Side-chain swaps in an antibody against a Corynebacterium beta-helix domain

The target is a double-stranded beta-helix domain from Corynebacterium: MTERSTAQHTFIPDLTSPKDVEGGRAVPQVKVEANVDGARVVRIAFQPGDVFADHKAPKPILVMGQLGRIEFTVWPGSEAEGTPEIVELTPGTAIHVPAHQLHALRSLGDAPAAATLILLTGE

The starting antibody Fv, with heavy (H:) and light (L:) chains each numbered sequentially, is: VH: DVQLQESGPGLVKPSQSLSLTCTVTGYSIKSYYHWNWIRQFPGNKLEWMGYINFKGKTYYNPSLKSRISITRDTSKNQFFLQLNSVTTEDTATYYCAILLGARKYWGQGTLVTVSA VL: DIVLTQSPTIMSVSPGEKVTLTCSASSSVVPYFMYWYQQKPGSSPKVWIYSASDLGSGVPARFSGSGSGTSYSLTISSMEAEDAASYFCLQIEQNPFTFGGGTKLELK

In silico complex, binder last:
């Protein structure tokens, strides 16, 4: 809470929590947590076995591990061609992906996982 | 390219089981994706039946409850549908598919008619 | 279950006209998990638009998709004869996955 009704900052409290992610989902829970200057902050929460299949974003993204283990796959272009690079996202790691570059995420292990995706909408 | 092909009997008697095979080429079913069964009824309504994921775990449409079983044989790169206790209302074209992603990953479909 | 409602069931359109197909969801769906499929008679469905707005492989640029929450649309900027087909929306956010009832797009 701020002293002013027009505060210029935005607090985002729940990036690491897998709260209220029900079992039986086919895909991870995706929630926009904030739209701020030049960025959209998105929380992606996984139950074990959840897959966010290959897709592209219209703007560059920065994806940070927040909880558990996530396999992040990046293809060299906008199609599922060539040899993908695979990295593991855990808390304290991140990957940048240019706009339109194909990527996918899946949870690893038997515990919930979460990532924060920042869509770089500005400039 | 990934290709999916359905095979199995086109005619099944009521109260028996419907069994179909999806043969996948160009991609390993253990590597990635959820491997789905979908059916399309006369009149074009589409129903998602369930999938087996790349780890071998299954998820089913609650409407099919204990009648459905989806299994796989990774050595043959195949996954299977079994639907028990069929009625004429199970007459449909059955597809195997990958539903996620930009690439088109549906089989050609196979008509299964349930008739005495 | 999330119910997807497509209206109208049949739409007849002259060549060159703009077409807008709609898909209404009974509860909110994240755009990443809303898809559109095209199906021609005798053929399997083909993914046409994925994640609400991204064109499938080989889909002509005259197609576009938009929407969020409970309201999604597929637009054809200028109708061509090859666009006559049935179009289905699909949500893959929640089990069970559900399809809309489809809109059959016909050429006048």

All structures and binding effects here are computed rather than measured, and may be mistaken.

Problem. Does H:S31Y/L:F33W compromise recognition of the target, with the starting design as the reference?

Solution. Yes, predicted recognition suffers. In the reference, the backbone of H:Ser31 in CDR-H1 hydrogen-bonds to target Arg106, and L:Phe33 in CDR-L1 rests against target Val27 and Val30. The candidate has no reliable pose, so crowding by either larger side chain is only a guess.

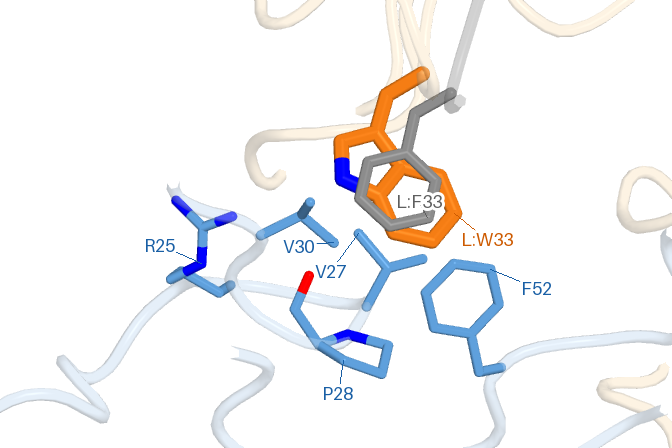
L:F33W near target Val27, Pro28, Val30 and Phe52, with the old side chain gray, the new one orange and the target blue. Each close-up shows one of several predicted models, with close polar atoms joined by dashes; the description keeps to bonds found in a majority of the models.

Problem. After H:K55R, does binding go down?

Solution. No, predicted binding goes up. H:Lys55 in CDR-H2 only grazes the target, whereas arginine hydrogen-bonds to the backbone of target Ser107 and Gly109 and lies against Leu108. Its guanidinium group, with several hydrogen-bond donors, may suit this backbone in the present pose. The swap is carried forward.

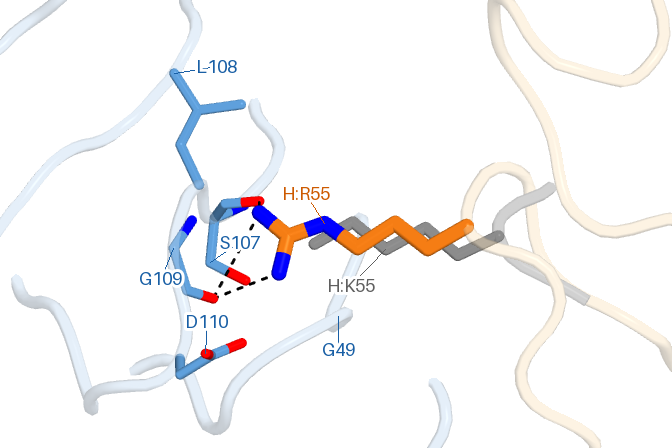
H:K55R near target Ser107, Leu108, Gly109 and Asp110.

Problem. Determine whether L:F33I retains, exceeds or falls short of the reference's binding.

Solution. It is predicted to fall far short. L:Phe33 covers a nonpolar patch of target Val27, Pro28, Val30 and Phe52, and with isoleucine no dependable pose emerges. Hydrophobicity alone seems insufficient, and the ring's shape probably matters.

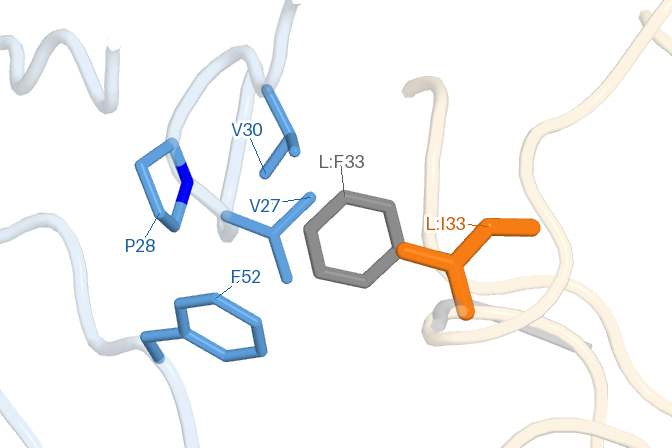
L:F33I laid onto the earlier design's pose, near target Val27, Pro28, Val30 and Phe52.

Problem. Does L:F97M compromise recognition?

Solution. No, modelled recognition improves. Both side chains at this CDR-L3 position touch target Ala26, while L:Tyr50 loses its contact with target Lys56. These contacts do not explain the gain, though flexible methionine may fit more easily than a rigid ring. This candidate becomes the reference.

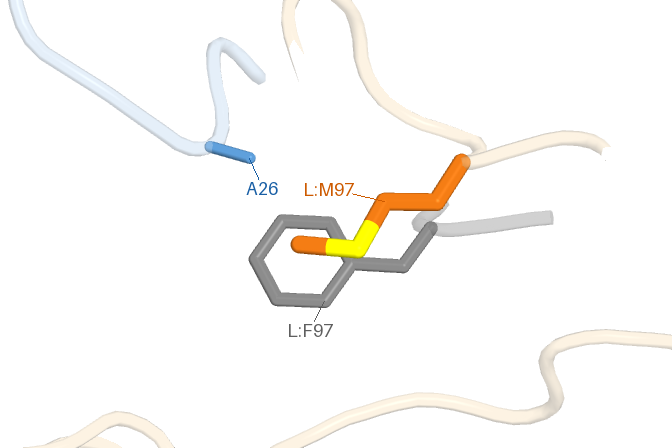
L:F97M near target Ala26.

Problem. Does binding drop after H:F54Y/H:A102P?

Solution. No, it is predicted to rise, and both swaps stay. H:Tyr54 keeps the phenylalanine's contacts with target Gly49, Val51 and Arg106. In CDR-H3, H:Pro102 sits against target Asp54, which alanine only brushed, and H:Arg103 leaves target Ala80 to form a salt bridge with that aspartate. Proline may steady the loop, but neither swap is tested alone.

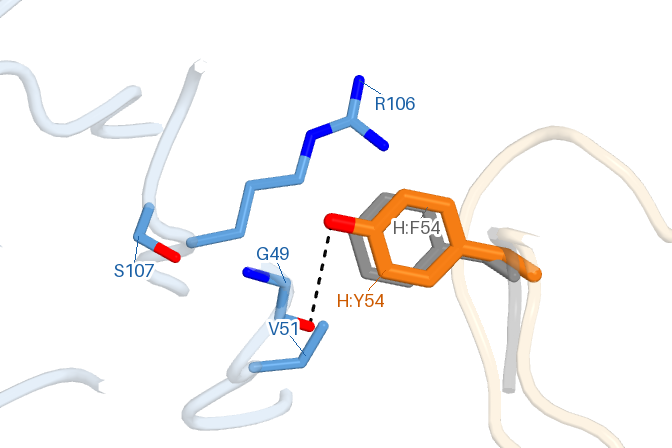
H:F54Y near target Gly49, Val51, Arg106 and Ser107.

Problem. Determine how H:S31D/L:S51Y compares with the reference in binding.

Solution. It falls far short in the prediction. In CDR-L2, L:Tyr51 presses on target His55, which serine hardly reached, and H:Tyr33 gains a hydrogen bond to target Asp54. However, H:Asp31 loses the backbone bond to target Arg106, and the salt bridge from H:Arg103 to target Asp54 disappears. These losses may outweigh the gains, with either swap responsible.

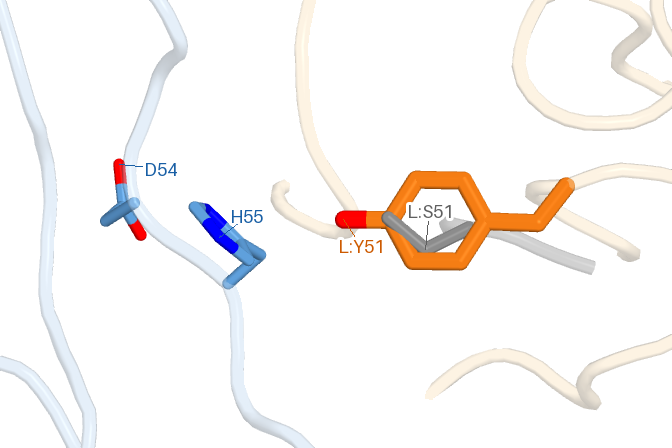
L:S51Y near target Asp54 and His55.

Problem. Does H:S31N/H:T58I compromise recognition?

Solution. No, computed recognition improves, and the pair is kept. H:Asn31 preserves the backbone bond to target Arg106, while H:58 in CDR-H2 makes no lasting target contact before or after. H:His34 loses a hydrogen bond to the backbone of target Ala26, and H:Leu100 leaves target Ala53, so the contacts offer no explanation.

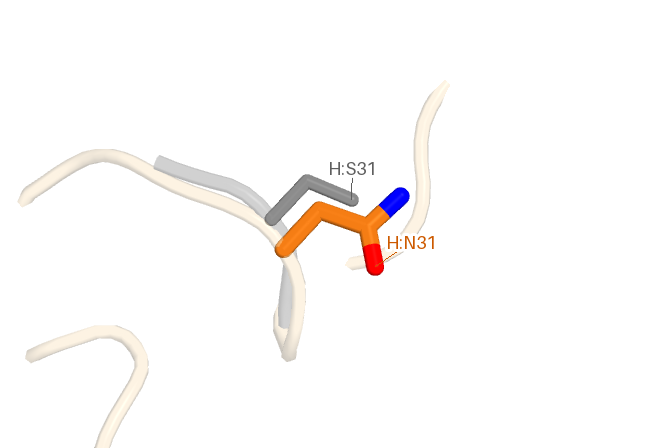
H:S31N, with no target residue near enough to be drawn.

Problem. After L:S51R/L:D54F, does binding go down?

Solution. Yes, predicted binding drops sharply, and the pose becomes uncertain. In the reference, L:Ser51 skims target His55 and L:Asp54 lies against target Lys56. Adding a positive charge and removing a negative one near that lysine could be unfavorable, as could the extra bulk.

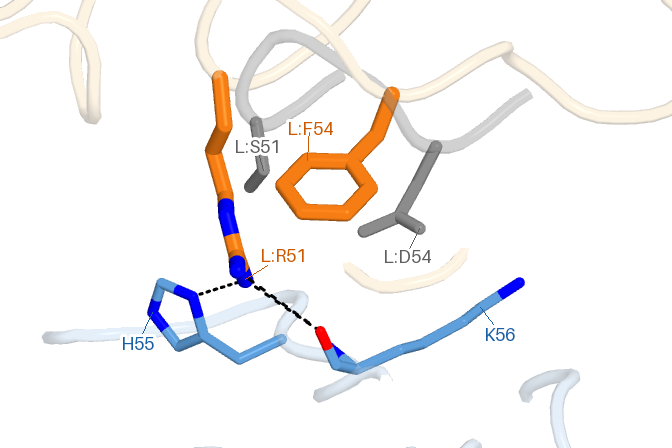
L:S51R/L:D54F near target His55 and Lys56.

Problem. Determine whether the reversion L:M97F retains the reference's binding.

Solution. It is predicted to fall far short. L:Met97 by now only brushes target Ala26, and phenylalanine makes no consistent target contact, although contacts form elsewhere with target Arg25, Val30 and His55. Methionine is thus favored in both backgrounds, perhaps through packing within the antibody.

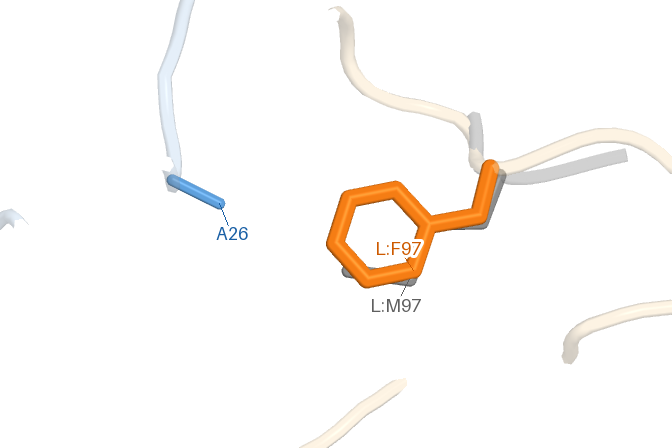
L:M97F near target Ala26.

Problem. Does L:Y50W/L:N95G compromise recognition?

Solution. Yes, severely, according to the prediction. Framework L:Trp50 leans on target Lys56, which tyrosine only grazed. In CDR-L3, L:Asn95 rests on target Gly24 and Arg25 and shares a backbone hydrogen bond with Gly24, whereas glycine scarcely meets either. The pose shifts, parting H:Arg55 from target Gly109 and L:Val30 from target Val30. Glycine's flexibility may loosen an anchor, though tryptophan could also contribute.

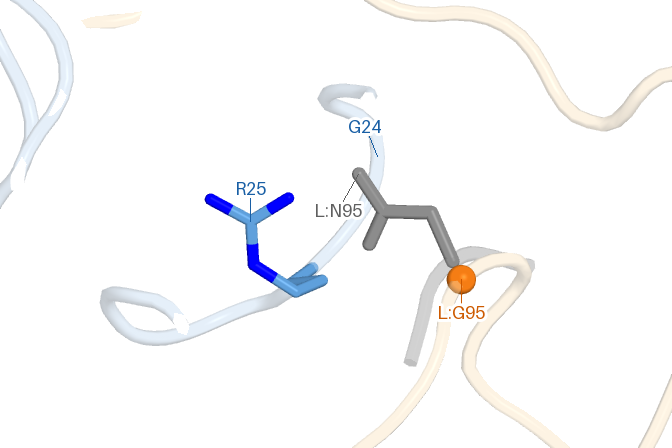
L:N95G near target Gly24 and Arg25, with the old binder laid onto the new pose.

Problem. Does binding decline after L:Y32I/L:Q94F?

Solution. Yes, it is predicted to decline. L:Tyr32 in CDR-L1 spans target Phe52 and His55, while isoleucine reaches only Phe52. In CDR-L3, L:Phe94 settles against target Arg25, which glutamine only skimmed. New hydrogen bonds form to the target backbone at Ala26 and Gly49, but H:His34 loses its packing against target Ala26 and Val51, and H:Tyr51 against Ala26. The lost packing may matter more.

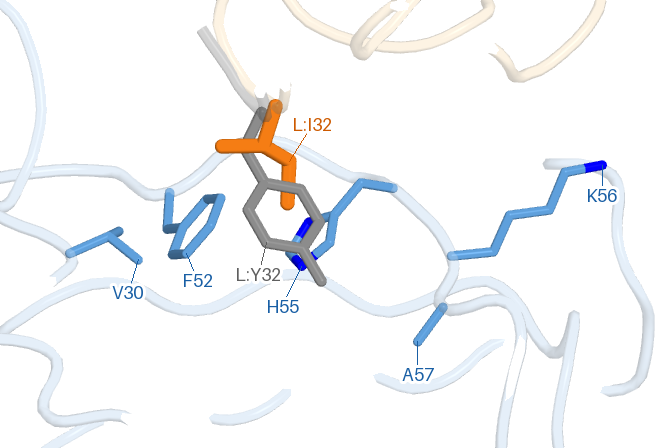
L:Y32I near target Val30, Phe52, His55 and Lys56.

Problem. Determine whether H:Y32M/H:R103K retains, exceeds or falls short of the reference's binding.

Solution. Its computed binding falls short. H:Tyr32 in CDR-H1 touches target Val51 and Arg106, but methionine keeps only Val51. H:Lys103 hydrogen-bonds to the backbone of target Ala80 in place of arginine's salt bridge with Asp54. Either loss could outweigh the new contacts with target Ala26, Ala53 and Leu102.

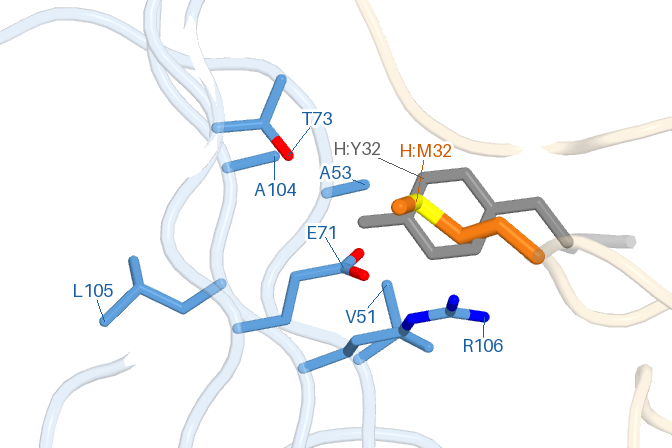
H:Y32M near target Val51, Ala53, Ala104 and Arg106.

Problem. Does H:Y32H/L:G56A compromise recognition?

Solution. No, predicted recognition improves, and this becomes the reference. H:His32 holds both target Val51 and Arg106, suggesting that a flat ring suits the site. L:56 in CDR-L2 has no persistent target contact either way. H:Leu100 gains target Val27, while H:Arg55 leaves target Gly49. Neither swap can be credited alone.

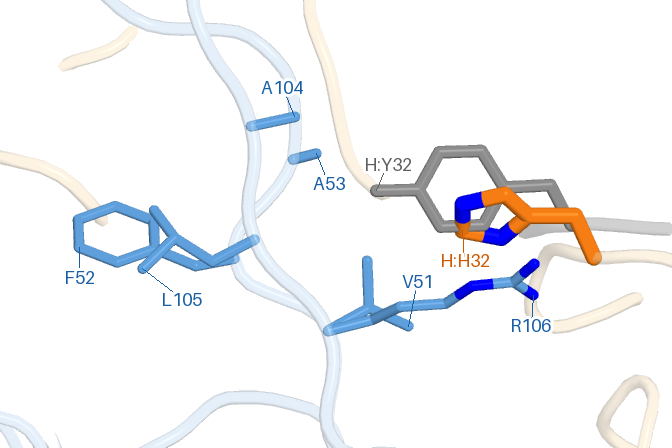
H:Y32H near target Val51, Ala104 and Arg106.

Problem. After the reversion H:R55K, does binding go down?

Solution. No, predicted binding stays about level. Both residues hydrogen-bond to the backbone of target Gly109 and form a salt bridge with Asp110, and lysine also touches Gly49. Arginine remains, but its earlier advantage apparently depends on the surrounding design.

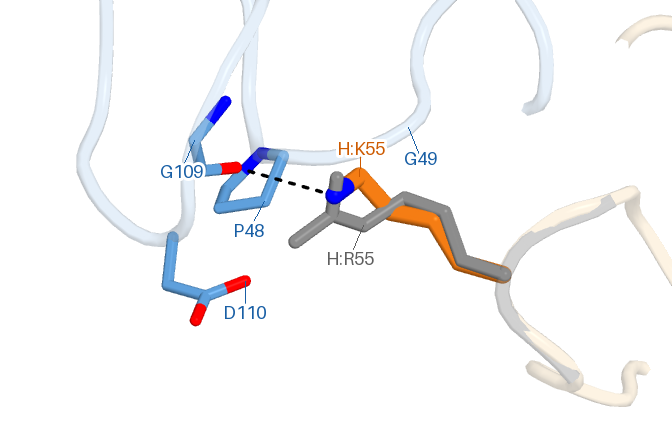
H:R55K near target Gly49, Gly109 and Asp110.

Problem. Determine how H:Y54H/L:V30T compares with the reference in binding.

Solution. It is predicted to fall far short. Tyrosine and histidine at H:54 both touch the target only lightly. In CDR-L1, L:Val30 packs against target Val30, a contact that the more polar threonine nearly loses. H:Leu100 also leaves target Ala26 and Val27. Weaker nonpolar packing may be the cause, despite new contacts that include a salt bridge from L:Glu93 to target Arg25, but the swaps are not separated.

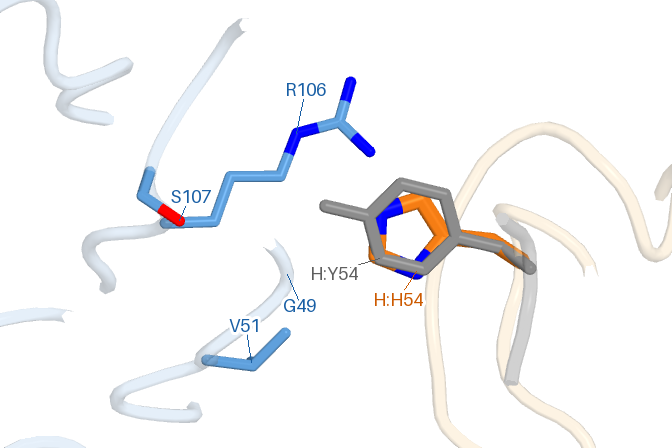
H:Y54H near target Gly49, Val51, Arg106 and Ser107.

The best design carries H:S31N/H:Y32H/H:F54Y/H:K55R/H:T58I/H:A102P/L:G56A/L:F97M and is predicted to bind far better than the start, with a confidently modelled interface: VH: DVQLQESGPGLVKPSQSLSLTCTVTGYSIKNHYHWNWIRQFPGNKLEWMGYINYRGKIYYNPSLKSRISITRDTSKNQFFLQLNSVTTEDTATYYCAILLGPRKYWGQGTLVTVSA VL: DIVLTQSPTIMSVSPGEKVTLTCSASSSVVPYFMYWYQQKPGSSPKVWIYSASDLASGVPARFSGSGSGTSYSLTISSMEAEDAASYFCLQIEQNPMTFGGGTKLELK

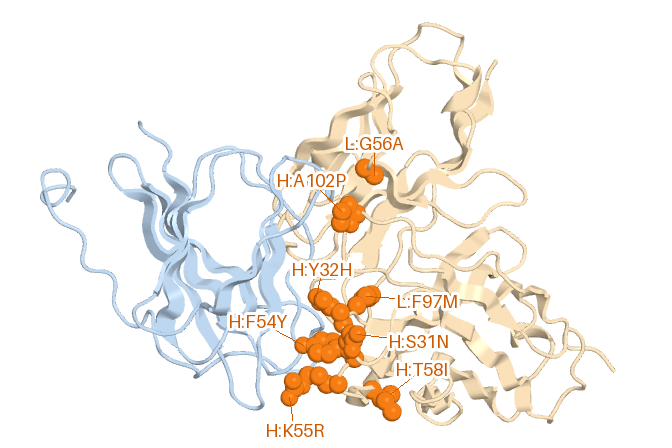
The final complex, with the target pale blue, the binder pale orange and side chains that differ from the start as orange spheres.

The predictions favor nonpolar cover over target Ala26, Val27, Val30, Val51 and Phe52, supplied chiefly by L:Phe33, L:Val30 and H:Leu100, with rings at H:32, H:34, H:51 and L:32. They also favor methionine over phenylalanine at L:97. The preferred polar contacts are H:Arg103, beside H:Pro102, with target Asp54, arginine or lysine at H:55 with target Gly109 and Asp110, and hydrogen bonds from H:Asn31 to target Arg106 and L:Asn95 to target Gly24.

The clearest things to avoid are isoleucine at L:33 and phenylalanine at L:97. On the weaker evidence of paired swaps, the predictions also disfavor bulky residues at L:51, glycine at L:95, threonine at L:30, and any change that gives up the salt bridge to target Asp54 for contacts elsewhere.